# Substitutions in a minibinder against chorismate–pyruvate lyase

A lone phenylalanine lies among the many charged and polar side chains of this site on Pseudomonas chorismate–pyruvate lyase, a surface of strands and loops. The binder is a helical protein of 63 residues. All structures and outcomes here are computed, and statements about binding reflect how good the predicted interface looks, with no experiment behind them.

Target sequence: MNQASFTLWQAIEQLAQQAPLTKAKIEQTLGSPLQLDKQDEHRARWVGGDVALLDNVRIAQIGFTVLSKEQASGQGTVGLFLSGACIGREELQARYGELQLVSAPRGRSLHESSVWESTRPWGQLRFAFKQNNPECLHSVSLVTAAPALPDEI

Starting binder: MYEDFSEEQKKKITEAYDRVAEKYGPEMVTFDQVVEFFKEYPEFFNEDPEKVEEAIRDFIDRQ

Computed backbone of the complex, before any changes:
């Protein structure tokens, strides 16, 4: 088990500063190796963790997914699946401002989630709350935007 | 519509959603996307869960 000297919020900030993200940058930033989970003609995915953070928060799993057309740009999605201390939406709003509800549960399963998003200069920061534990943050995703240069891609 | 599926089909949709959301993260897949997958490809109600998961991921990636 890896023990970090940083908080979840510092981890998010450091990852965002490293965009465009790569496997190596994530490993260095979070202090966790990533292992290839799957790679095919459409995507590659790496999995890592477990990382204990400050403030009794734990990254139980790291997921890094890159679509094959975007691997060279470093664009991808980093998911941090959390355990430990309960983080509420009020704390997220205090740190990141107003959050936009981008996905809502429709009452069909307790495994559905509400997903709240903060638009950042570097991309989208998403927070998921599962309905079986709706008061505590389940996971965080950082989605980096692709460069909008159609003639150069 | 989701409401038009049988109770057995609804259970399979929920299980498929749970598998995909656990692997990708609930921030990257919605229940509605999984419902739309089964509406378009109902033959997957009879497929192995691992094949269903991969097909759903491909479907979502092309959205």

Substitutions are always in the binder, and each design is built on and compared with the best design so far.

## Design 1

The loop substitution p.Glu27Val is predicted to be neutral. Glu27 reaches across the target's sheet, packing against Val115, Arg126 and Ala128 and hydrogen bonding to Arg126, Ser139, Val140 and Ser141. Valine keeps only the packing on target Arg126. That polar network seems dispensable here, but valine offers no gain, so Glu27 stays.

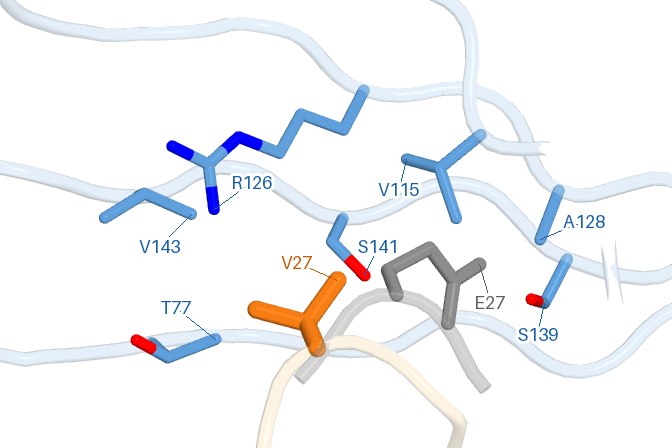
p.Glu27Val near target Arg126, Ser139 and Ser141, with the old side chain gray, the new one orange and target residues blue. Throughout, dashed lines are the polar contacts of just the one model drawn; the text follows the consensus of the predictions, so the two can differ.

## Design 2

With p.Glu27Tyr and p.Asp32Ile together, predicted binding is reduced. Asp32, in helix 2, forms salt bridges with target Arg106 and Arg108, which isoleucine cannot do, and tyrosine may be too bulky for the glutamate's place on the sheet. The variant has no reliable pose, and either substitution could be responsible.

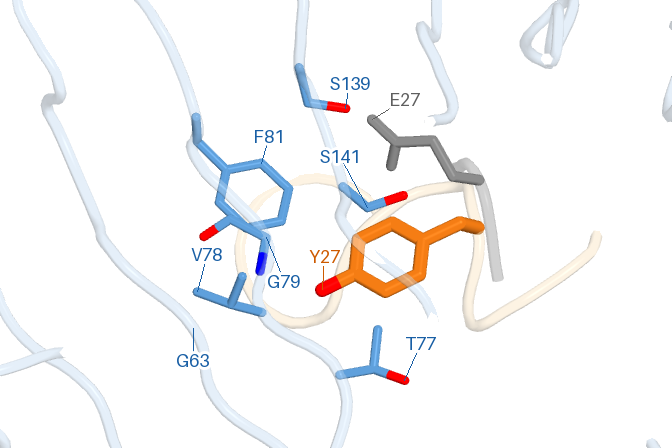
p.Glu27Tyr with target Thr77, Phe81, Ser139 and Ser141.

## Design 3

Computed binding goes down with p.Ala21Gly and p.Phe31Gln. Ala21, in helix 1, only grazes target Phe81, while Phe31, in helix 2, rests against target Arg108 and Glu112. Glycine may loosen the helix, and glutamine gives up a broad ring surface. No confident placement emerges, and their effects cannot be separated.

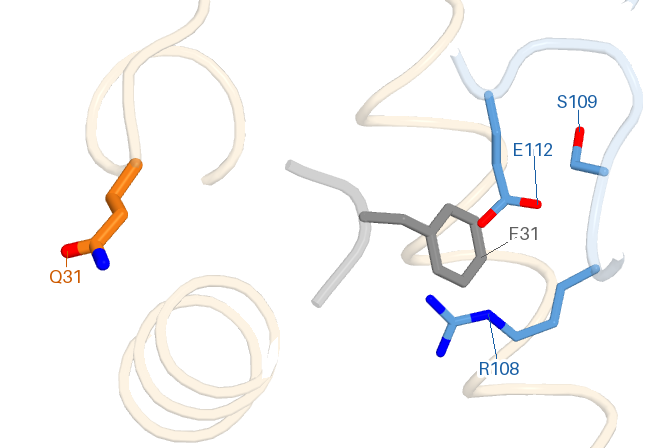
p.Phe31Gln overlaid on the earlier pose, beside target Arg108, Ser109 and Glu112.

## Design 4

The pair p.Tyr2Trp and p.Asp58Trp is predicted to be deleterious. Tyr2, near the binder's N terminus, lies against target Arg108, and Asp58, in helix 4, pairs with target Arg43. The tryptophans add bulk at both places and remove that charge pair, either of which might explain the uncertain pose.

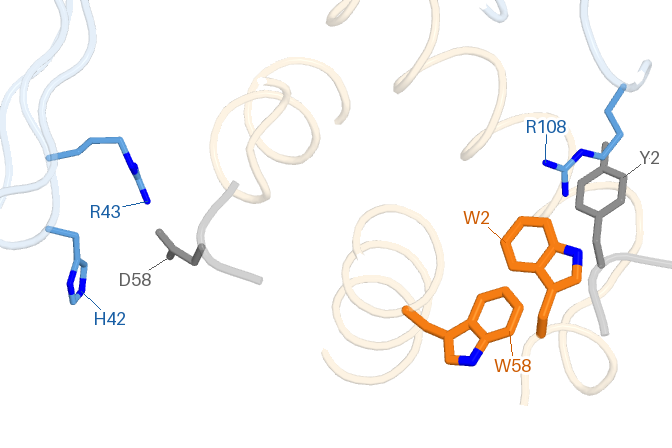
p.Tyr2Trp and p.Asp58Trp overlaid on the earlier pose, with target His42, Arg43 and Arg108.

## Design 5

Combining p.Tyr24Arg and p.Glu27Asp lowers predicted binding. Tyr24, in the loop after helix 1, just brushes target Phe81. Arginine brings positive charge to an already basic surface, while aspartate shortens position 27's reach toward the target serines. The tolerance of valine at 27 casts some suspicion on the arginine, but the pose is unresolved and neither change is tested alone.

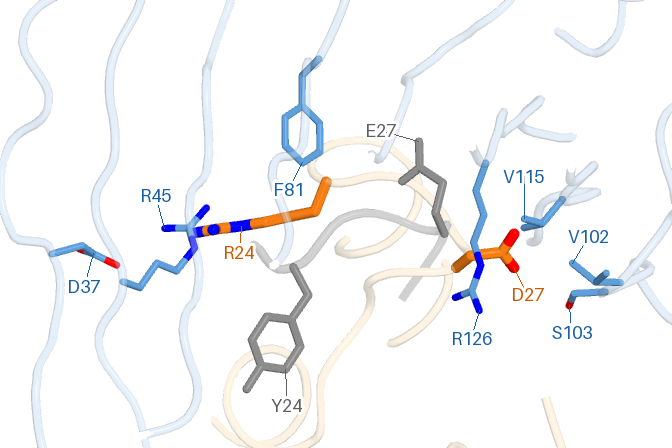
p.Tyr24Arg and p.Glu27Asp overlaid on the earlier pose, with target Arg45, Phe81 and Arg126.

## Design 6

On its own, p.Tyr2Gln is predicted to be harmful. Without the ring that lies on target Arg108, the binder is no longer placed with confidence. Aromatic rings pack well against arginine, which may be what glutamine lacks, although tryptophan also fares poorly in its paired test. The starting binder remains the best design so far.

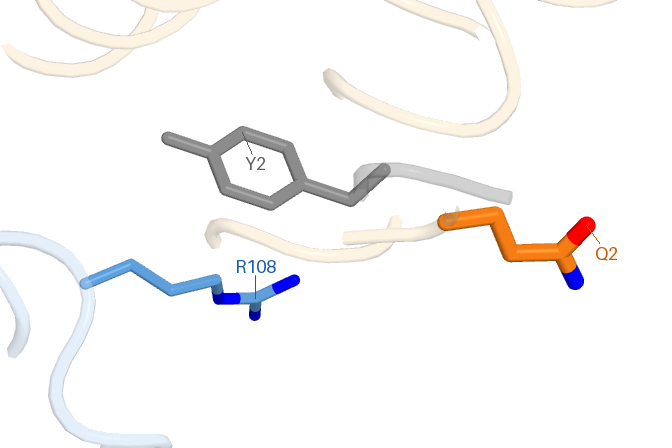
p.Tyr2Gln overlaid on the earlier pose, beside target Arg108.

## Design 7

With p.Glu54Asp, in helix 4, predicted binding is improved. Both acids form a salt bridge with target Lys38, so the contacts do not explain the gain. The shorter side chain may hold the charge pair with less flexibility. Asp54 is carried forward into the best design so far.

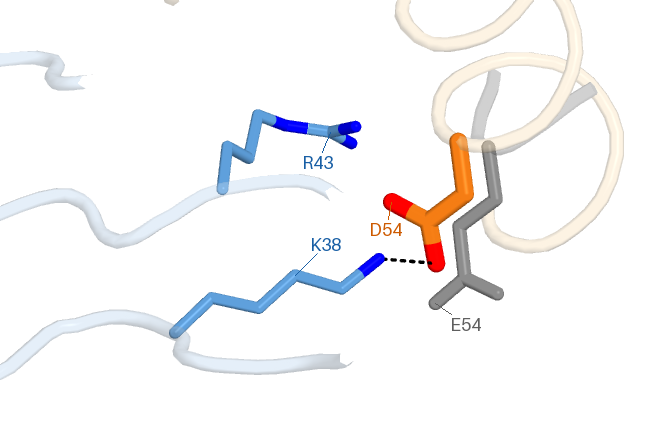
p.Glu54Asp with target Lys38 and Arg43.

## Design 8

Computed binding falls sharply with p.Lys23Gln. At the end of helix 1, Lys23 forms a salt bridge with target Asp37. It also packs against target Arg45 despite their like charges, and hydrogen bonds to it through the backbone. Glutamine could keep the backbone bond but not the salt bridge, which may be why no dependable pose is found. Lys23 stays.

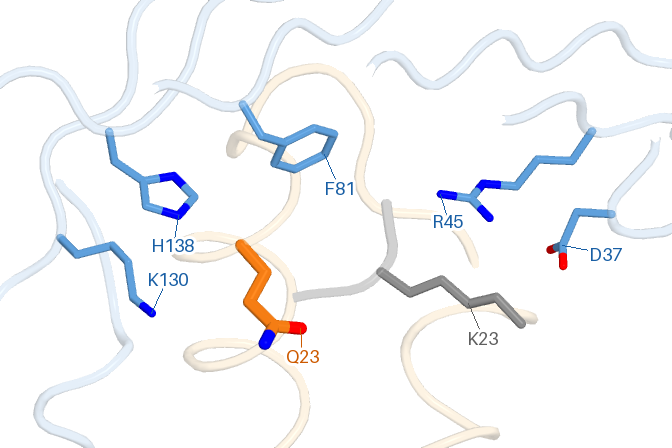
p.Lys23Gln overlaid on the earlier pose, with target Asp37 and Arg45.

## Design 9

Together, p.Gly25Leu and p.Arg57Tyr are predicted to be strongly beneficial. In the loop, Gly25 hardly reaches target Phe81, whereas leucine packs on Gly79, Phe81 and Ser141. A target glycine beside a phenylalanine plausibly leaves room for a nonpolar side chain. In helix 4, Arg57 presses against the similarly charged target Arg43. Tyrosine removes that repulsion, packs on target Lys38 and Arg43, and hydrogen bonds to Arg43.

The pose also shifts. Binder Tyr17 gains packing on target Ser109, the Ala21 backbone bonds to target Lys130, and Glu22 bonds to target His111, while some packing by binder Lys23, Pro26 and Glu27 is lost. This comparison cannot divide the credit. Both substitutions enter the best design so far.

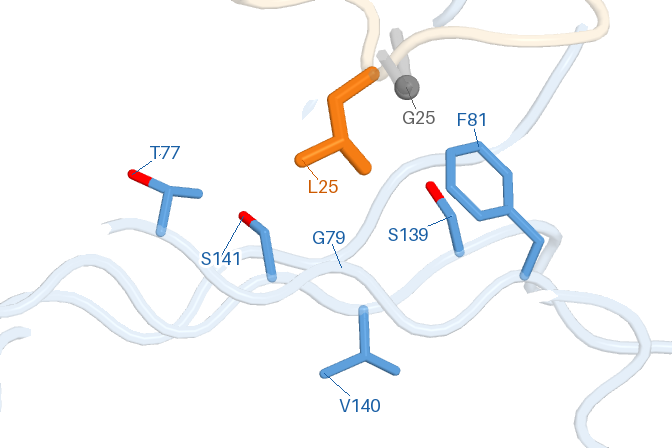
p.Gly25Leu with target Gly79, Phe81 and Ser141.

## Design 10

The reversion p.Leu25Gly greatly reduces predicted binding. Position 25 again makes only glancing contact with target Phe81, the pose shifts, and the new helix 1 contacts with target Ser109, His111 and Lys130 disappear. Binder Pro26 and Glu27 recover some older contacts, without compensating. Since Tyr57 is still present, this isolates a large contribution from Leu25, which appears to set how the binder sits.

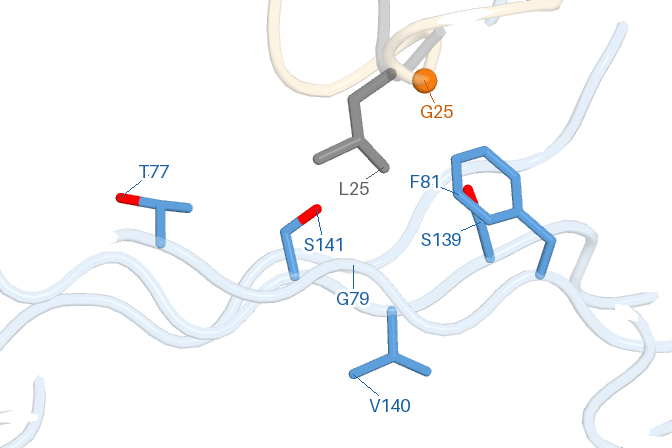
p.Leu25Gly with target Gly79, Phe81 and Ser141.

## Design 11

The combination of p.Tyr17Arg and p.Tyr24Leu is predicted to be very harmful. Tyr17, in helix 1, lies against the target loop at Ser109, His111 and Glu112, and Tyr24 now packs on target Arg45. Both flat rings are lost, and the binder finds no convincing position. Either loss could account for this.

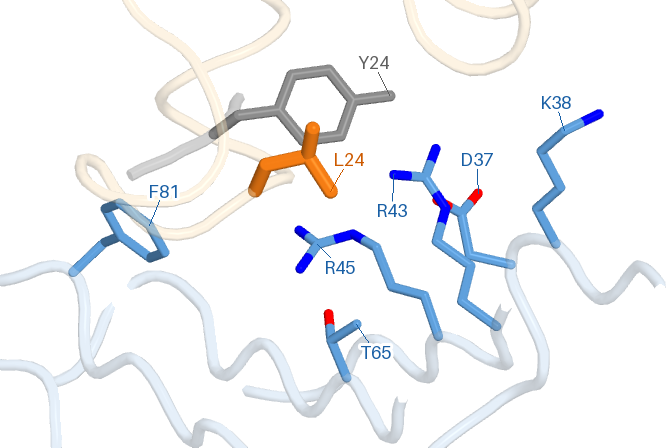
p.Tyr24Leu with target Asp37, Arg45 and Phe81.

## Design 12

Computed binding drops steeply with p.Tyr17Leu and p.Met28Asn. Leucine may cover the target loop less well than Tyr17 does. Asparagine is shorter and more polar than Met28, which extends from the binder's loop to target Thr65 and Thr77. The pose is uncertain, and Tyr17 is again not changed alone, so its own role remains open.

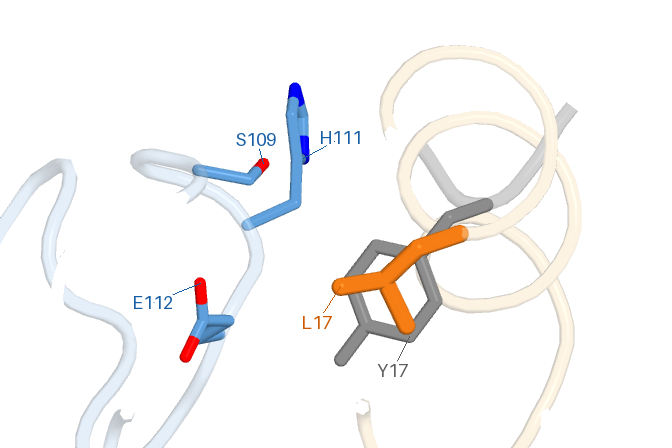
p.Tyr17Leu with target Ser109, His111 and Glu112.

## Design 13

Predicted binding is much reduced by p.Leu25Asn. Although close to leucine in size, asparagine scarcely meets target Phe81 and loses the packing on Gly79 and Ser141. Neighboring contacts go too, including the salt bridge from binder Glu27 to target Arg126. Taken with the glycine result, this suggests that position 25 needs both bulk and nonpolar character.

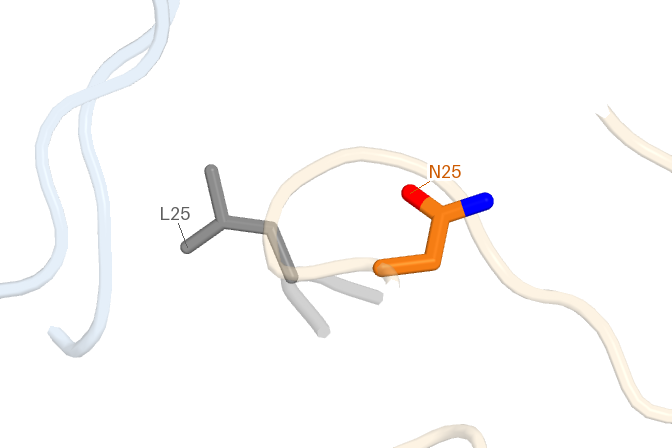
p.Leu25Asn with the old binder overlaid on the new pose and no target residue near enough to draw.

## Design 14

In helix 1, p.Ala21Pro is predicted to be strongly deleterious. The backbone hydrogen bond to target Lys130 is lost, and proline makes no lasting contact. Binder Glu22 also leaves target His111, and Lys23 loses its backbone bond to target Gln61. New contacts from binder Tyr17 and Phe31 do not make up for this. Proline probably distorts the helix end that presents these groups.

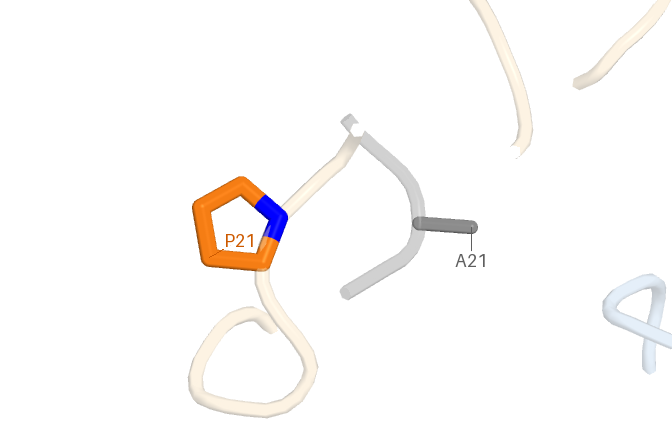
p.Ala21Pro with the old binder overlaid on the new pose and no target residue near enough to draw.

## Design 15

With p.Phe31Lys, computed binding goes far down. Phe31 now packs on target Arg108 and Ser109, and lysine would put a positive charge beside that arginine. The modelled complex is no longer trustworthy. Loss of the ring is a plausible cause shared with the earlier glutamine variant, with repulsion perhaps adding to it here.

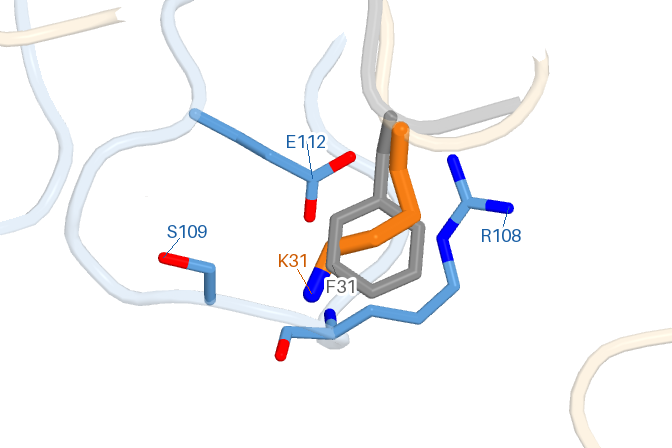
p.Phe31Lys overlaid on the earlier pose, beside target Arg108, Ser109 and Glu112.

## Design 16

Introducing p.Asp18Tyr with p.Arg62Tyr is predicted to be highly harmful. Asp18, in helix 1, hydrogen bonds to target Ser109 and packs on His111, where a large ring may not fit. Arg62, in helix 4, has no persistent target contact. That makes position 18 the likelier cause, though without a settled pose or a separate test this is an inference.

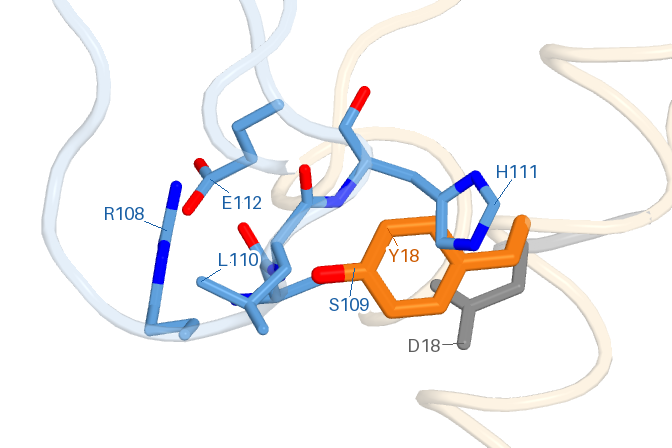
p.Asp18Tyr overlaid on the earlier pose, with target Ser109, His111 and Glu112.

## Design 17

Predicted binding is greatly reduced by p.Tyr57Phe. Phenylalanine keeps the ring that packs on target Lys38 and Arg43 and lacks only the hydroxyl, yet the binder cannot be placed reliably. The hydrogen bond to Arg43 therefore seems important. Like the original arginine, phenylalanine has no side-chain acceptor to offer it.

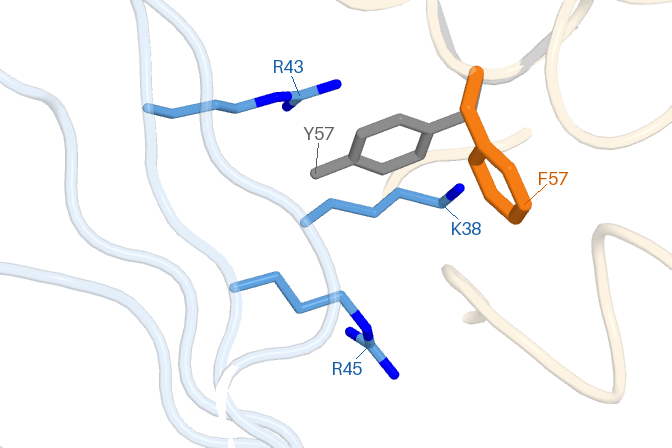
p.Tyr57Phe overlaid on the earlier pose, with target Lys38 and Arg43.

## Design 18

Computed binding falls heavily with p.Pro26Leu and p.Phe31Tyr. Pro26 sits on target Ser113, Val115 and Ala128 and probably stiffens the loop next to Leu25, so leucine could upset both fit and shape. Tyrosine adds a hydroxyl to the ring lying on target Arg108 and Ser109. No clear pose results, and the cause cannot be assigned to either.

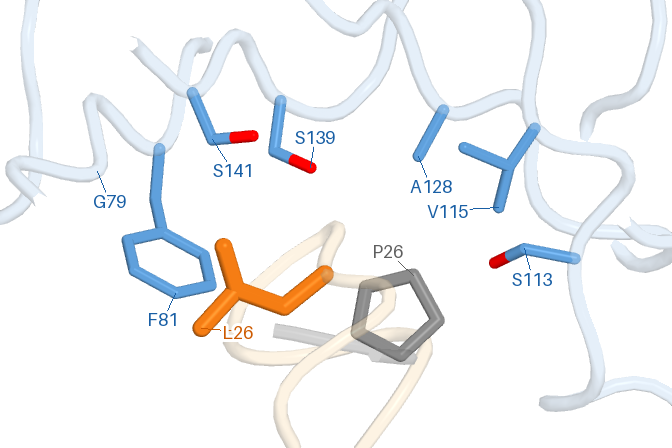
p.Pro26Leu overlaid on the earlier pose, with target Ser113, Val115 and Ala128.

## The final design

Design 9 is the best overall, carrying p.Gly25Leu, p.Glu54Asp and p.Arg57Tyr. Its interface is modelled with confidence, and its predicted binding is far better than that of the starting binder.

Final binder: MYEDFSEEQKKKITEAYDRVAEKYLPEMVTFDQVVEFFKEYPEFFNEDPEKVEDAIYDFIDRQ

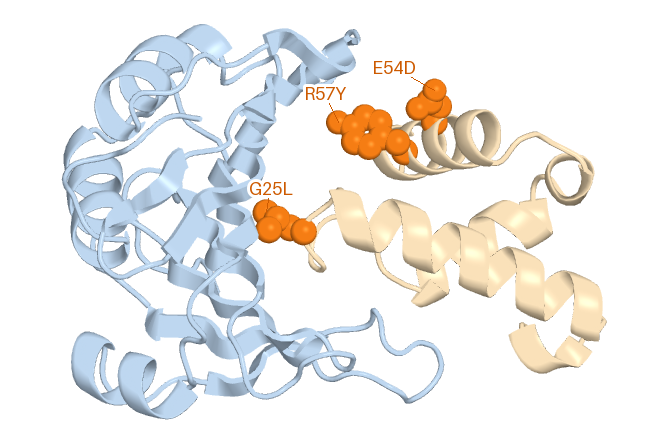
The final complex, with the target pale blue, the binder pale orange and the side chains that differ from the start as orange spheres.

## What this target wants

The predictions favor a sizable nonpolar side chain at binder position 25, leucine among those tried, over target Gly79, Phe81 and Ser141. In helix 4, they favor tyrosine at 57, with its hydroxyl, against target Arg43, and aspartate over glutamate at 54, facing target Lys38.

They also favor keeping Phe31 against target Arg108 and an undistorted helix at Ala21. Tyr2 and Lys23 matter in the earlier pose, although their side-chain contacts do not persist in the final one. Binder Tyr17, Asp18, Tyr24, Pro26, Met28 and Asp32 all touch the target and are reasonable to keep, but they are changed only in pairs. Position 27 tolerates valine in the starting pose despite glutamate's hydrogen bonds.

The predictions argue against glycine or asparagine at 25, proline at 21, lysine at 31, phenylalanine at 57, and glutamine at 2 or 23. Overall, they favor a binder that covers the small nonpolar patch on the sheet and meets the surrounding basic residues with aromatic rings, acids and hydrogen-bond acceptors.